Shaping a nanobody against Endonuclease III

Our target is Endonuclease III, a DNA repair enzyme from Thermofilum adornatum, and the sequence shown may be just one domain of it. The binder is a nanobody of 122 residues, numbered sequentially along its chain rather than by an antibody scheme. Every structure and every effect on binding here comes from computation, not experiment.

Target sequence: MQKIAEAIKPAGLYAQKSQAIKSLALFLMENYGCQIELLLKQGPEKVKEELGKIRGIGSKTIDVLLANYGYPVLPIDTHVKRTSIRIGLAPPGSYEKMQAHLHKVFSPEKRLEAHLYLIKLGRTFCLPRNPKCNVCPVSALCCYYKNKPQK

Starting nanobody: QVQLQESGGGLVQPGGSLTLSCAASGYTSRIRKMGWFRQAPGKENEGVAAIAVVAGYPTYADSVKGRFTISRDNAKDTVYLRMNSLKPEDTAIYYCASGFTVIGYLSNYDYWGQGTQVTVSS

Predicted structure:
């Protein structure tokens, strides 16, 4: 458990639901000798194919793993989704369609940083309810803020 | 602790080629990226190329795209910078670096080599 939690810590799974962690641990023990890097080296399509079958492990979790090991993907969680739609970086859509739009906006080498920034933005300023647009660092570029009625 | 040793620098005419190598030793299991940086006389240190250790994904500065290729040996811990079509403005001390995170591909490096001189002159 702890060795696998440390390996997936960049993906943010170490304090999450234990059933998904257990399923991932069993998968890695049975197929990769508890060495997730052996799977990761096979490329993003193989990683998605194998981990995508594990209950509780979705596209965002897989992409966070890929991004933290150097693959140029931008993972989309609820904060990234909300902030990118509001700012106007991507229209609402499926995970894959939204990711394709964000990949056009952010060059490959910046995608992990963009992901982390958009999460921090969504947690600090661009809240689900009552967003703090007047102090938001990107309000000047934000479609949502520009379209707000005057007070 | 990681130690990095560069080799392969030298004098070359414009249009020529060189290959730099960098061997890493010490606590290499935590290395997530390796990269090449350069510092020309009177200029700031700039990132040239980087490669993710696990993914093998390379990143290049715009000034060297299409001319330079970064690669890593299948035996891990050694990276190469193949430099083709060298120009006088490529003259610099080239440094190898390693980092424990892939964030900021051409920045956020933890360990640095001593550097190797590359001079492109007619």
């Amino acid at each position: 458990m702890q060795k696998i939690a440390e390996a997936i810590k960049p993906a943010g799974l170490y304090a999450q639901k234990s059933q998904a962690i257990k399923s991932l641990a069993l998968f890695l023990m049975e197929n990769y000798g508890c060495q997730i890097e052996l799977l990761l080296k096979q490329g993003p399509e193989k990683v998605k194919e194998e981990l995508g079958k594990i209950r509780g492990i979705g596209s965002k979790t897989i992409d966070v793993l890929l991004a933290n090991y150097g693959y140029p993907v931008l993972p989309i969680d609820t904060h990234v989704k909300r902030t990118s739609i509001r700012i106007g970086l991507a229209p609402p859509g499926s995970y894959e369609k939204m990711q394709a739009h964000l990949h056009k906006v952010f060059s490959p080498e910046k995608r992990l940083e963009a992901h982390l920034y958009l999460i921090k933005l969504g947690r600090t300023f661009c809240l689900p309810r009552n967003p703090k647009c007047n102090v938001c660092p990107v309000s000047a570029l934000c479609c949502y803020y520009k379209n707000k009625p005057q007070k | 602790q990681v130690q990095l040793q560069e080799s392969g620098g030298g004098l070359v005419q414009p249009g020529g080629s060189l290959t730099l190598s960098c061997a890493a030793s010490g606590y290499t299991s935590r290395i997530r990226k390796m990269g090449w940086f350069r510092q020309a006389p009177g200029k700031e240190n700039e990132g040239v190329a980087a490669i993710a250790v696990v993914a093998g994904y390379p990143t290049y500065a715009d000034s060297v795209k299409g001319r330079f290729t970064i690669s890593r040996d299948n035996a891990k811990d050694t990276v190469y910078l193949r430099m083709n079509s060298l120009k006088p403005e490529d003259t610099a001390i080239y440094y190898c670096a390693s980092g424990f995170t892939v964030i900021g591909y051409l920045s956020n490096y933890d360990y640095w080599g001593q550097g190797t001189q590359v001079t492109v002159s007619s």

The starting design sits with all three binding loops against the target. From CDR1, Arg32 leans on target Tyr69. In CDR2, Ala52 touches target Gly70, Val54 meets Leu40 and Tyr69, Ala55 lies against Gly70 and Tyr71, Tyr57 covers Pro72 and Pro108, and Thr59 reaches Glu109. In CDR3, Val102 rests on target Asn68 and Gly70, Ile103 lies along Leu112, Glu113 and Leu116, and Tyr105 hydrogen-bonds to the backbone of Gly70. Every substitution is made in the nanobody, and each candidate is compared with the parent sequence, meaning the best design so far.

Take S29R with R32K, where Ser29 has no lasting contact and Arg32 touches target Tyr69. Is this a stronger or a weaker candidate for binding? Stronger, by prediction, and both substitutions enter the parent sequence. Lys32 still meets Tyr69, while Arg29 finds no steady partner. The contacts do not explain the gain, and neither substitution can claim it alone.

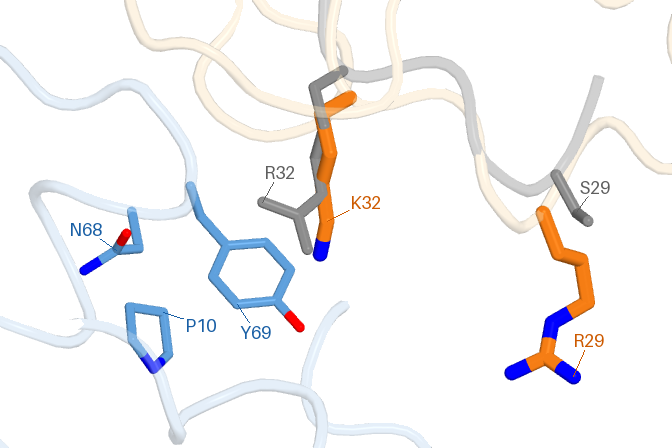
R32K and S29R with target Pro10, Asn68 and Tyr69, with old side chains in gray, new ones in orange and target residues in blue. The close-ups each come from a single predicted structure, whose polar contacts are dashed; the text follows the consensus of the predictions, so the two can differ.

Tyr57 covers target Pro72 and Pro108, and Tyr105 bonds to the Gly70 backbone. Does Y57G with Y105F give the target a stronger partner? No, a far weaker one is predicted, with no reliable binding position. Glycine removes a whole ring and phenylalanine removes a hydrogen-bonding hydroxyl, so either loss could be responsible.

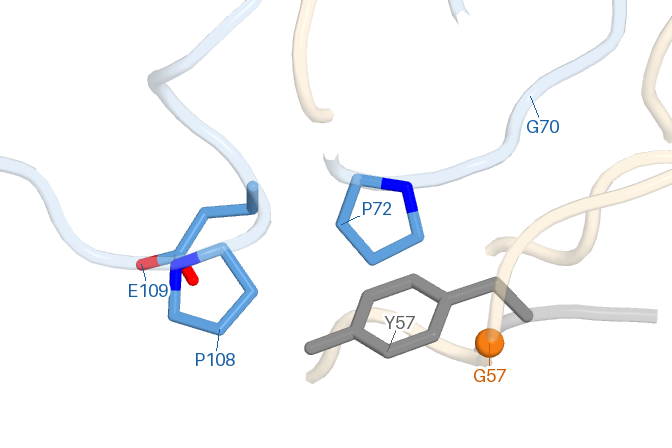
Y57G, laid onto the parent's pose, with target Gly70, Pro72, Pro108 and Glu109.

In the parent, Val54 touches target Leu40, Lys41 and Tyr69. Ala55 lies against Gly70 and Tyr71 and makes a backbone-to-backbone hydrogen bond with Tyr69. Would switching to V54W with A55R improve our binder? No, it is a large predicted setback. The nanobody cannot be placed with confidence, perhaps because two much bigger side chains crowd a close-fitting stretch.

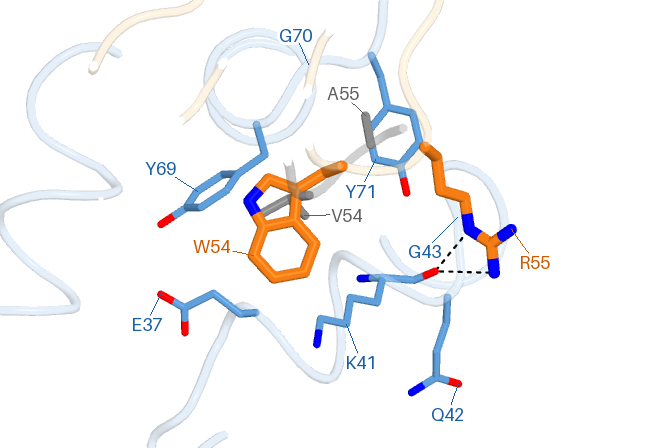
V54W and A55R with target Glu37, Lys41 and Tyr69 to Tyr71.

Now try A55L alone, replacing that same alanine beside target Tyr69, Gly70 and Tyr71. Should we expect stronger or weaker binding? Much weaker, the prediction says, and no trustworthy pose emerges. This time one substitution is enough. With the two backbones so close, there is probably room for a methyl group but not for leucine.

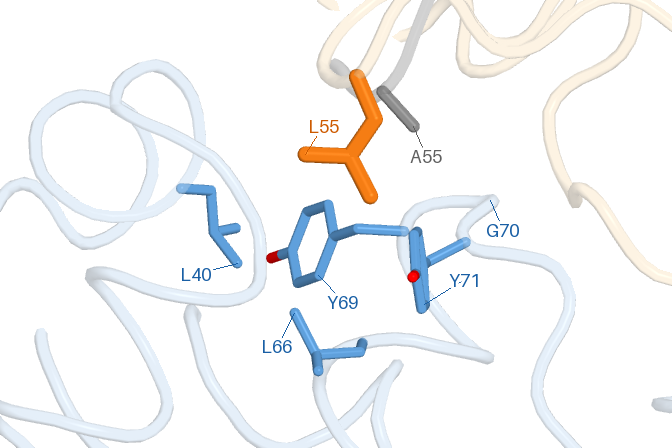
A55L with target Leu40, Leu66 and Tyr69 to Tyr71.

Lys32 rests on target Tyr69, and Val54 on Leu40, Lys41 and Tyr69. Does K32L with V54I make a stronger partner? No, an about equivalent one in the model, so the parent stays. Both new residues keep their predecessors' contacts, though the Ala55 backbone bond disappears. Position 32 may need only a carbon chain against the tyrosine ring, but the two substitutions could also be offsetting each other.

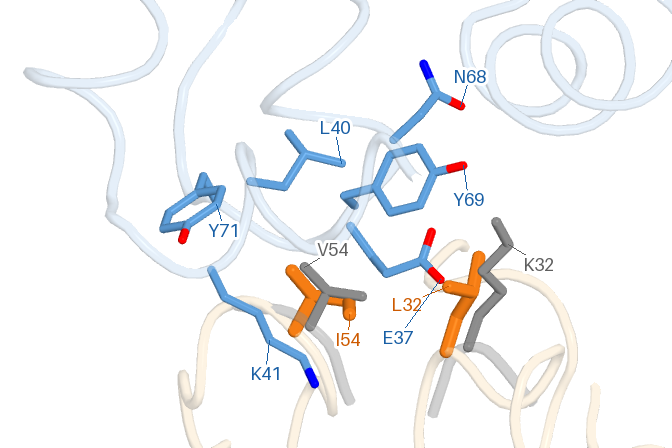
V54I and K32L with target Glu37, Leu40, Lys41, Asn68, Tyr69 and Tyr71.

Consider A55M with I103W. Ala55 hugs the target around Gly70, while Ile103 lies on target Leu112 and Leu116. Would the exchange be an improvement? No, the computed result is a severe setback, without a dependable pose. Methionine may meet the same shortage of space that leucine did at 55, so we cannot judge the tryptophan separately.

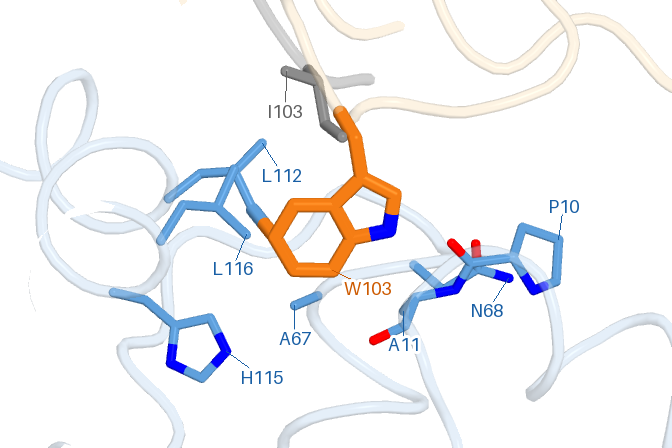
I103W with target Asn68, Leu112, His115 and Leu116 among its neighbours.

What about A52K with I103R, where Ala52 touches target Gly70 and Ile103 the two leucines: stronger or weaker? Far weaker, as modelled, with no convincing placement on the target. Both substitutions put a long, charged side chain where a compact nonpolar one sat. Burying a charge is costly, and that may be the trouble at either position.

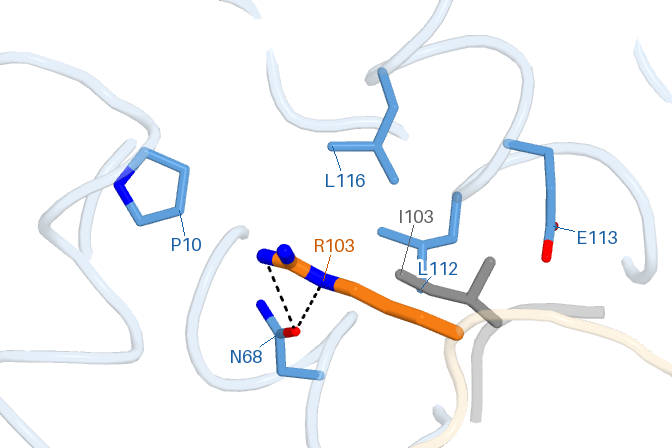
I103R with target Pro10, Asn68, Leu112, Glu113 and Leu116.

Gly104 only grazes target Glu113. Does G104N offer the target a stronger partner? No, the predicted binding is about the same, and we keep the parent. Asn104 makes equally faint contact with Glu113, so it appears to be tolerated without adding anything. The Ala55 backbone bond is again lost at no evident cost, which suggests that it is dispensable.

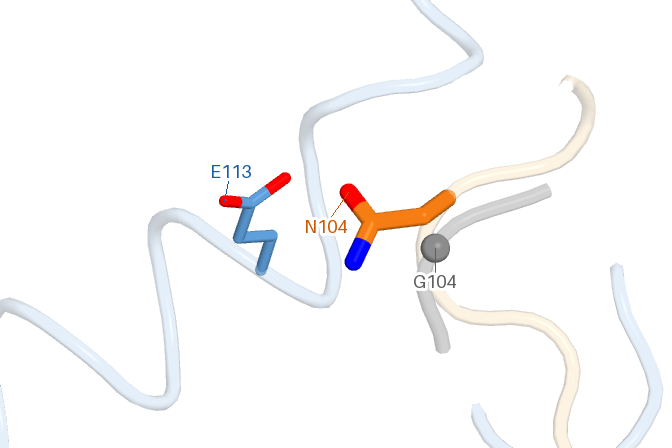
G104N with target Glu113.

Return to Ile103, on target Leu112 and Leu116. Would adopting I103S improve on the parent? No, the model counts it a setback. Ser103 just brushes Leu112 and Glu113 and no longer reaches Leu116. Because this substitution stands alone, it is good evidence that the leucine patch favors a hydrophobic side chain large enough to cover it.

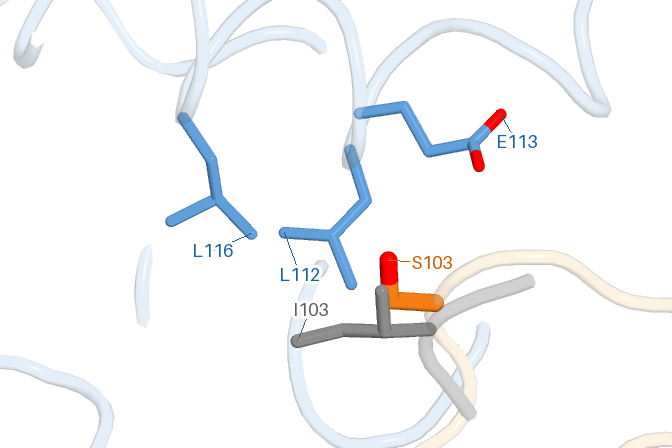
I103S with target Leu112, Glu113 and Leu116.

Next comes Y57V with Y105Q, replacing the ring on target Pro72 and Pro108 and the tyrosine bonded to Gly70. Is the candidate stronger or weaker? Weaker, according to the computation. Val57 keeps Pro72 but loses Pro108, Gln105 lies against Glu109 instead of bonding to Gly70, and the Ala55 backbone bond goes. Shorter reach at either position is a plausible cause.

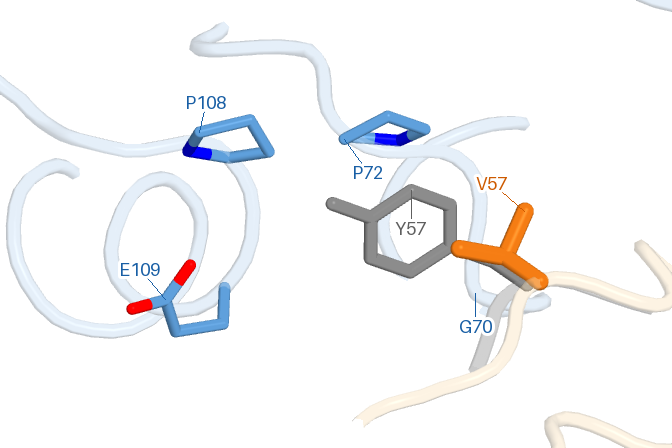
Y57V with target Gly70, Pro72, Pro108 and Glu109.

Does G104L, at the glycine that skims target Glu113, produce a stronger partner? No, a much weaker one is expected, and the pose becomes uncertain. Asparagine was accepted here, so glycine is not essential. Leucine may suit the acidic neighbour or the loop's shape less well, but so faint a contact cannot settle the reason.

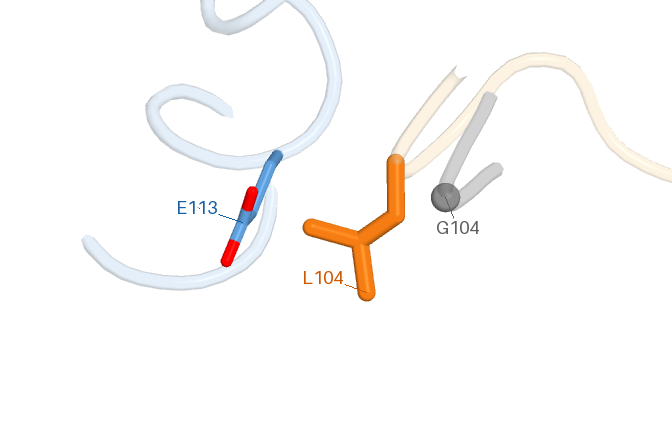
G104L with target Glu113.

Suppose we make K32W, putting a ring where lysine leans on target Tyr69. Would that improve the design? No, it is a major setback in the model, which finds no credible pose. Arginine, lysine and leucine have all fitted against this tyrosine, so the broad, rigid tryptophan is probably the wrong shape for the space.

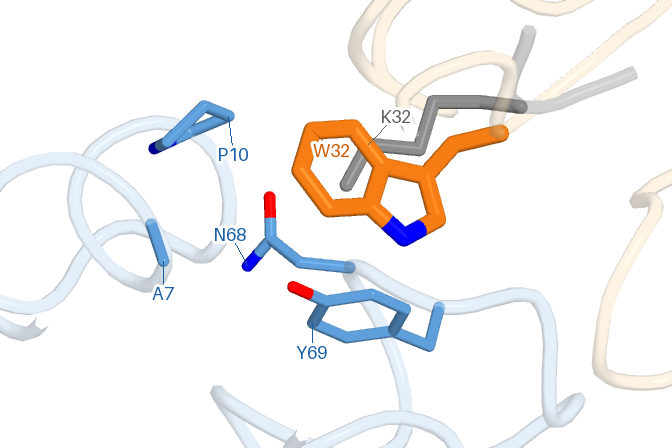
K32W with target Ala7, Pro10, Asn68 and Tyr69.

Ala55 lies along target Tyr69 to Tyr71, while Ser107 has no regular contact. Would A55P with S107E bind more strongly or more weakly? Far more weakly, by prediction, with no well-defined pose. Proline constrains the backbone at a tight spot, and glutamate adds negative charge to a loop that faces target Glu113. Either could do the damage.

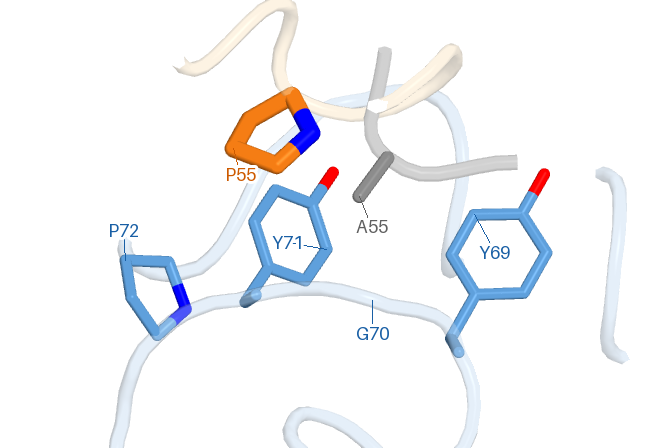
A55P with target Tyr69, Gly70, Tyr71 and Pro72.

Take Y57S alone, at the ring covering target Pro72 and Pro108. Does the target get a stronger partner? No, a weaker one, as computed. Ser57 gains a hydrogen bond to the Gly70 backbone, but the proline contacts vanish and Ala52 comes away from Gly70. A small polar group apparently cannot make up for the lost nonpolar surface.

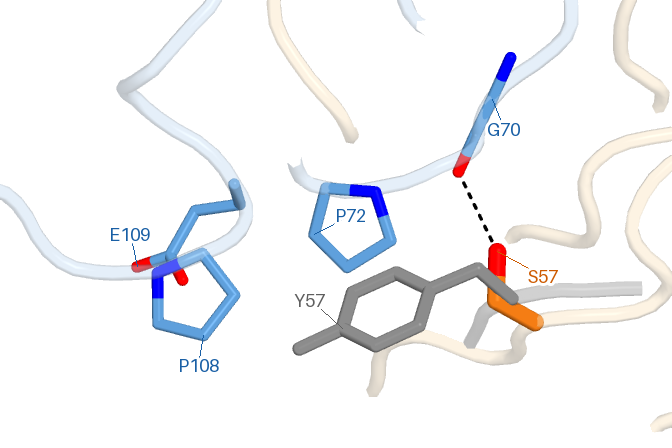
Y57S with target Gly70, Pro72, Pro108 and Glu109.

Now pair K32R, at the lysine on target Tyr69, with V54F, at the valine on Leu40, Lys41 and Tyr69. Is the swap an improvement? No, a predicted setback. Arg32 adds a hydrogen bond to Tyr69, Phe54 extends to Glu37 and Tyr71 and bonds to the latter through backbone, and Arg29 meets Glu37. But the Ala55 backbone bond is lost, Tyr57 leaves Pro72 for Glu109, and Thr59 loses Glu109. The bigger ring may be displacing CDR2, although undoing R32K could also matter. New contacts need not add up to a better interface.

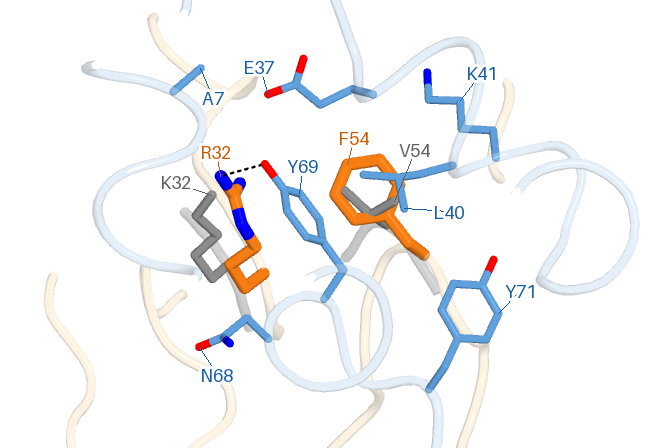
V54F and K32R with target Glu37, Leu40, Lys41, Asn68, Tyr69 and Tyr71.

Consider V54I with S107R, where Val54 touches target Leu40, Lys41 and Tyr69 and Ser107 has no steady partner. Stronger or weaker? Stronger, the model indicates, and both substitutions join the parent sequence. Ile54 keeps the valine's contacts and adds Glu37, and Arg107 forms a salt bridge with target Glu113, while the Ala55 backbone bond lapses. The charge pair is an appealing explanation, since V54I brought no net gain alongside K32L, but neither substitution is tested alone.

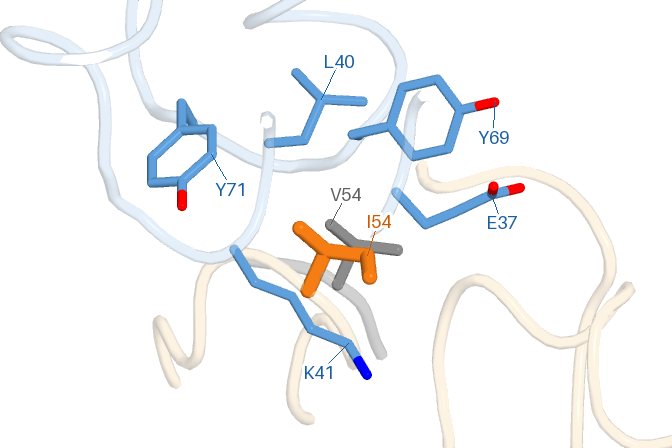
V54I with target Glu37, Leu40, Lys41, Tyr69 and Tyr71.

In this parent, Tyr57 touches target Pro72, and Gly104 still skims Glu113. Does Y57P with G104E make a stronger partner? No, a far weaker one is predicted. The new residues keep those same contacts, yet Lys32 loses Tyr69, and Ala52 and Ala55 both lose Gly70. Proline may distort CDR2, or Glu104 may be repelled by Glu113, and we cannot separate the two.

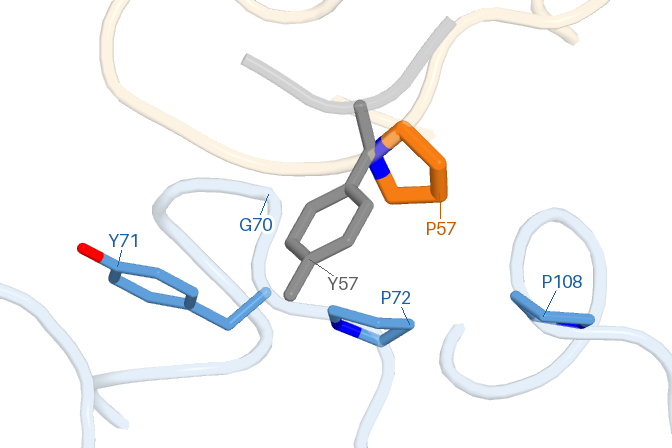
Y57P with target Gly70, Tyr71, Pro72 and Pro108.

Would Y57L, replacing that tyrosine on target Pro72, improve on the parent? Yes, it is a predicted improvement, and the substitution is kept. Leu57 lies against Pro108 and Glu109 instead of Pro72. Elsewhere, Arg29 gains contact with Glu37 and Ala52 leaves Gly70. The position evidently needs no aromatic ring, and leucine probably supplies a nonpolar reach that glycine, serine, valine and proline lack.

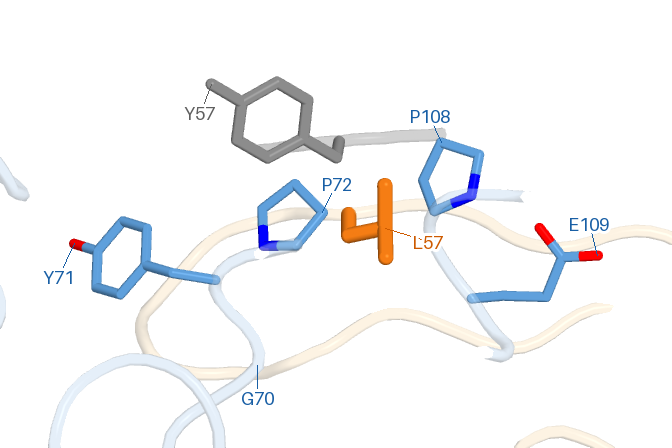
Y57L with target Gly70, Tyr71, Pro72, Pro108 and Glu109.

That candidate is the best overall. It carries S29R, R32K, V54I, Y57L and S107R, is predicted to bind far better than the starting design, and has a confidently modelled interface.

Final nanobody: QVQLQESGGGLVQPGGSLTLSCAASGYTRRIKKMGWFRQAPGKENEGVAAIAVIAGLPTYADSVKGRFTISRDNAKDTVYLRMNSLKPEDTAIYYCASGFTVIGYLRNYDYWGQGTQVTVSS

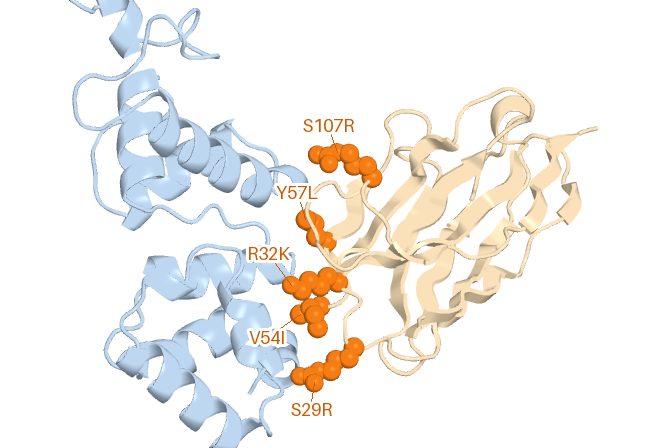
The final complex, with the target in pale blue, the nanobody in pale orange and the side chains that differ from the start as orange spheres.

So what does this target want from a binder? At the centre, along the target's Asn68 to Tyr71, the predictions favor a close fit: a slender lysine at binder position 32 against Tyr69, a small alanine at 55 against Gly70 and Tyr71, and Val102, never varied, on Asn68 and Gly70. Around that they favor medium-sized, branched hydrophobic residues: Ile54 by target Leu40 and Tyr69, Leu57 on Pro108 and Glu109, and Ile103 on Leu112 and Leu116. Binder Thr59 and Tyr105 also rest on Glu109 in the final model, although the tyrosine's own worth is never isolated.

At the edges, the favored designs set arginines against acidic residues. Binder Arg107 pairs with target Glu113. Arg29 ends up in a salt bridge with target Glu37, bonding to the Cys34 backbone and touching Gln35, despite lying close to the like charge of Lys3. Each arginine arrives with another substitution, so its individual value remains an inference.

The predictions argue against enlarging position 55, against tryptophan at 32 or leucine at 104, and against serine at 57 or 103. With less certainty, since these appear only in pairs, they also disfavor aromatic rings at 54, proline at 55 or 57, long charged residues at 52 or 103, and acidic residues at 104 or 107, on the loop facing target Glu113.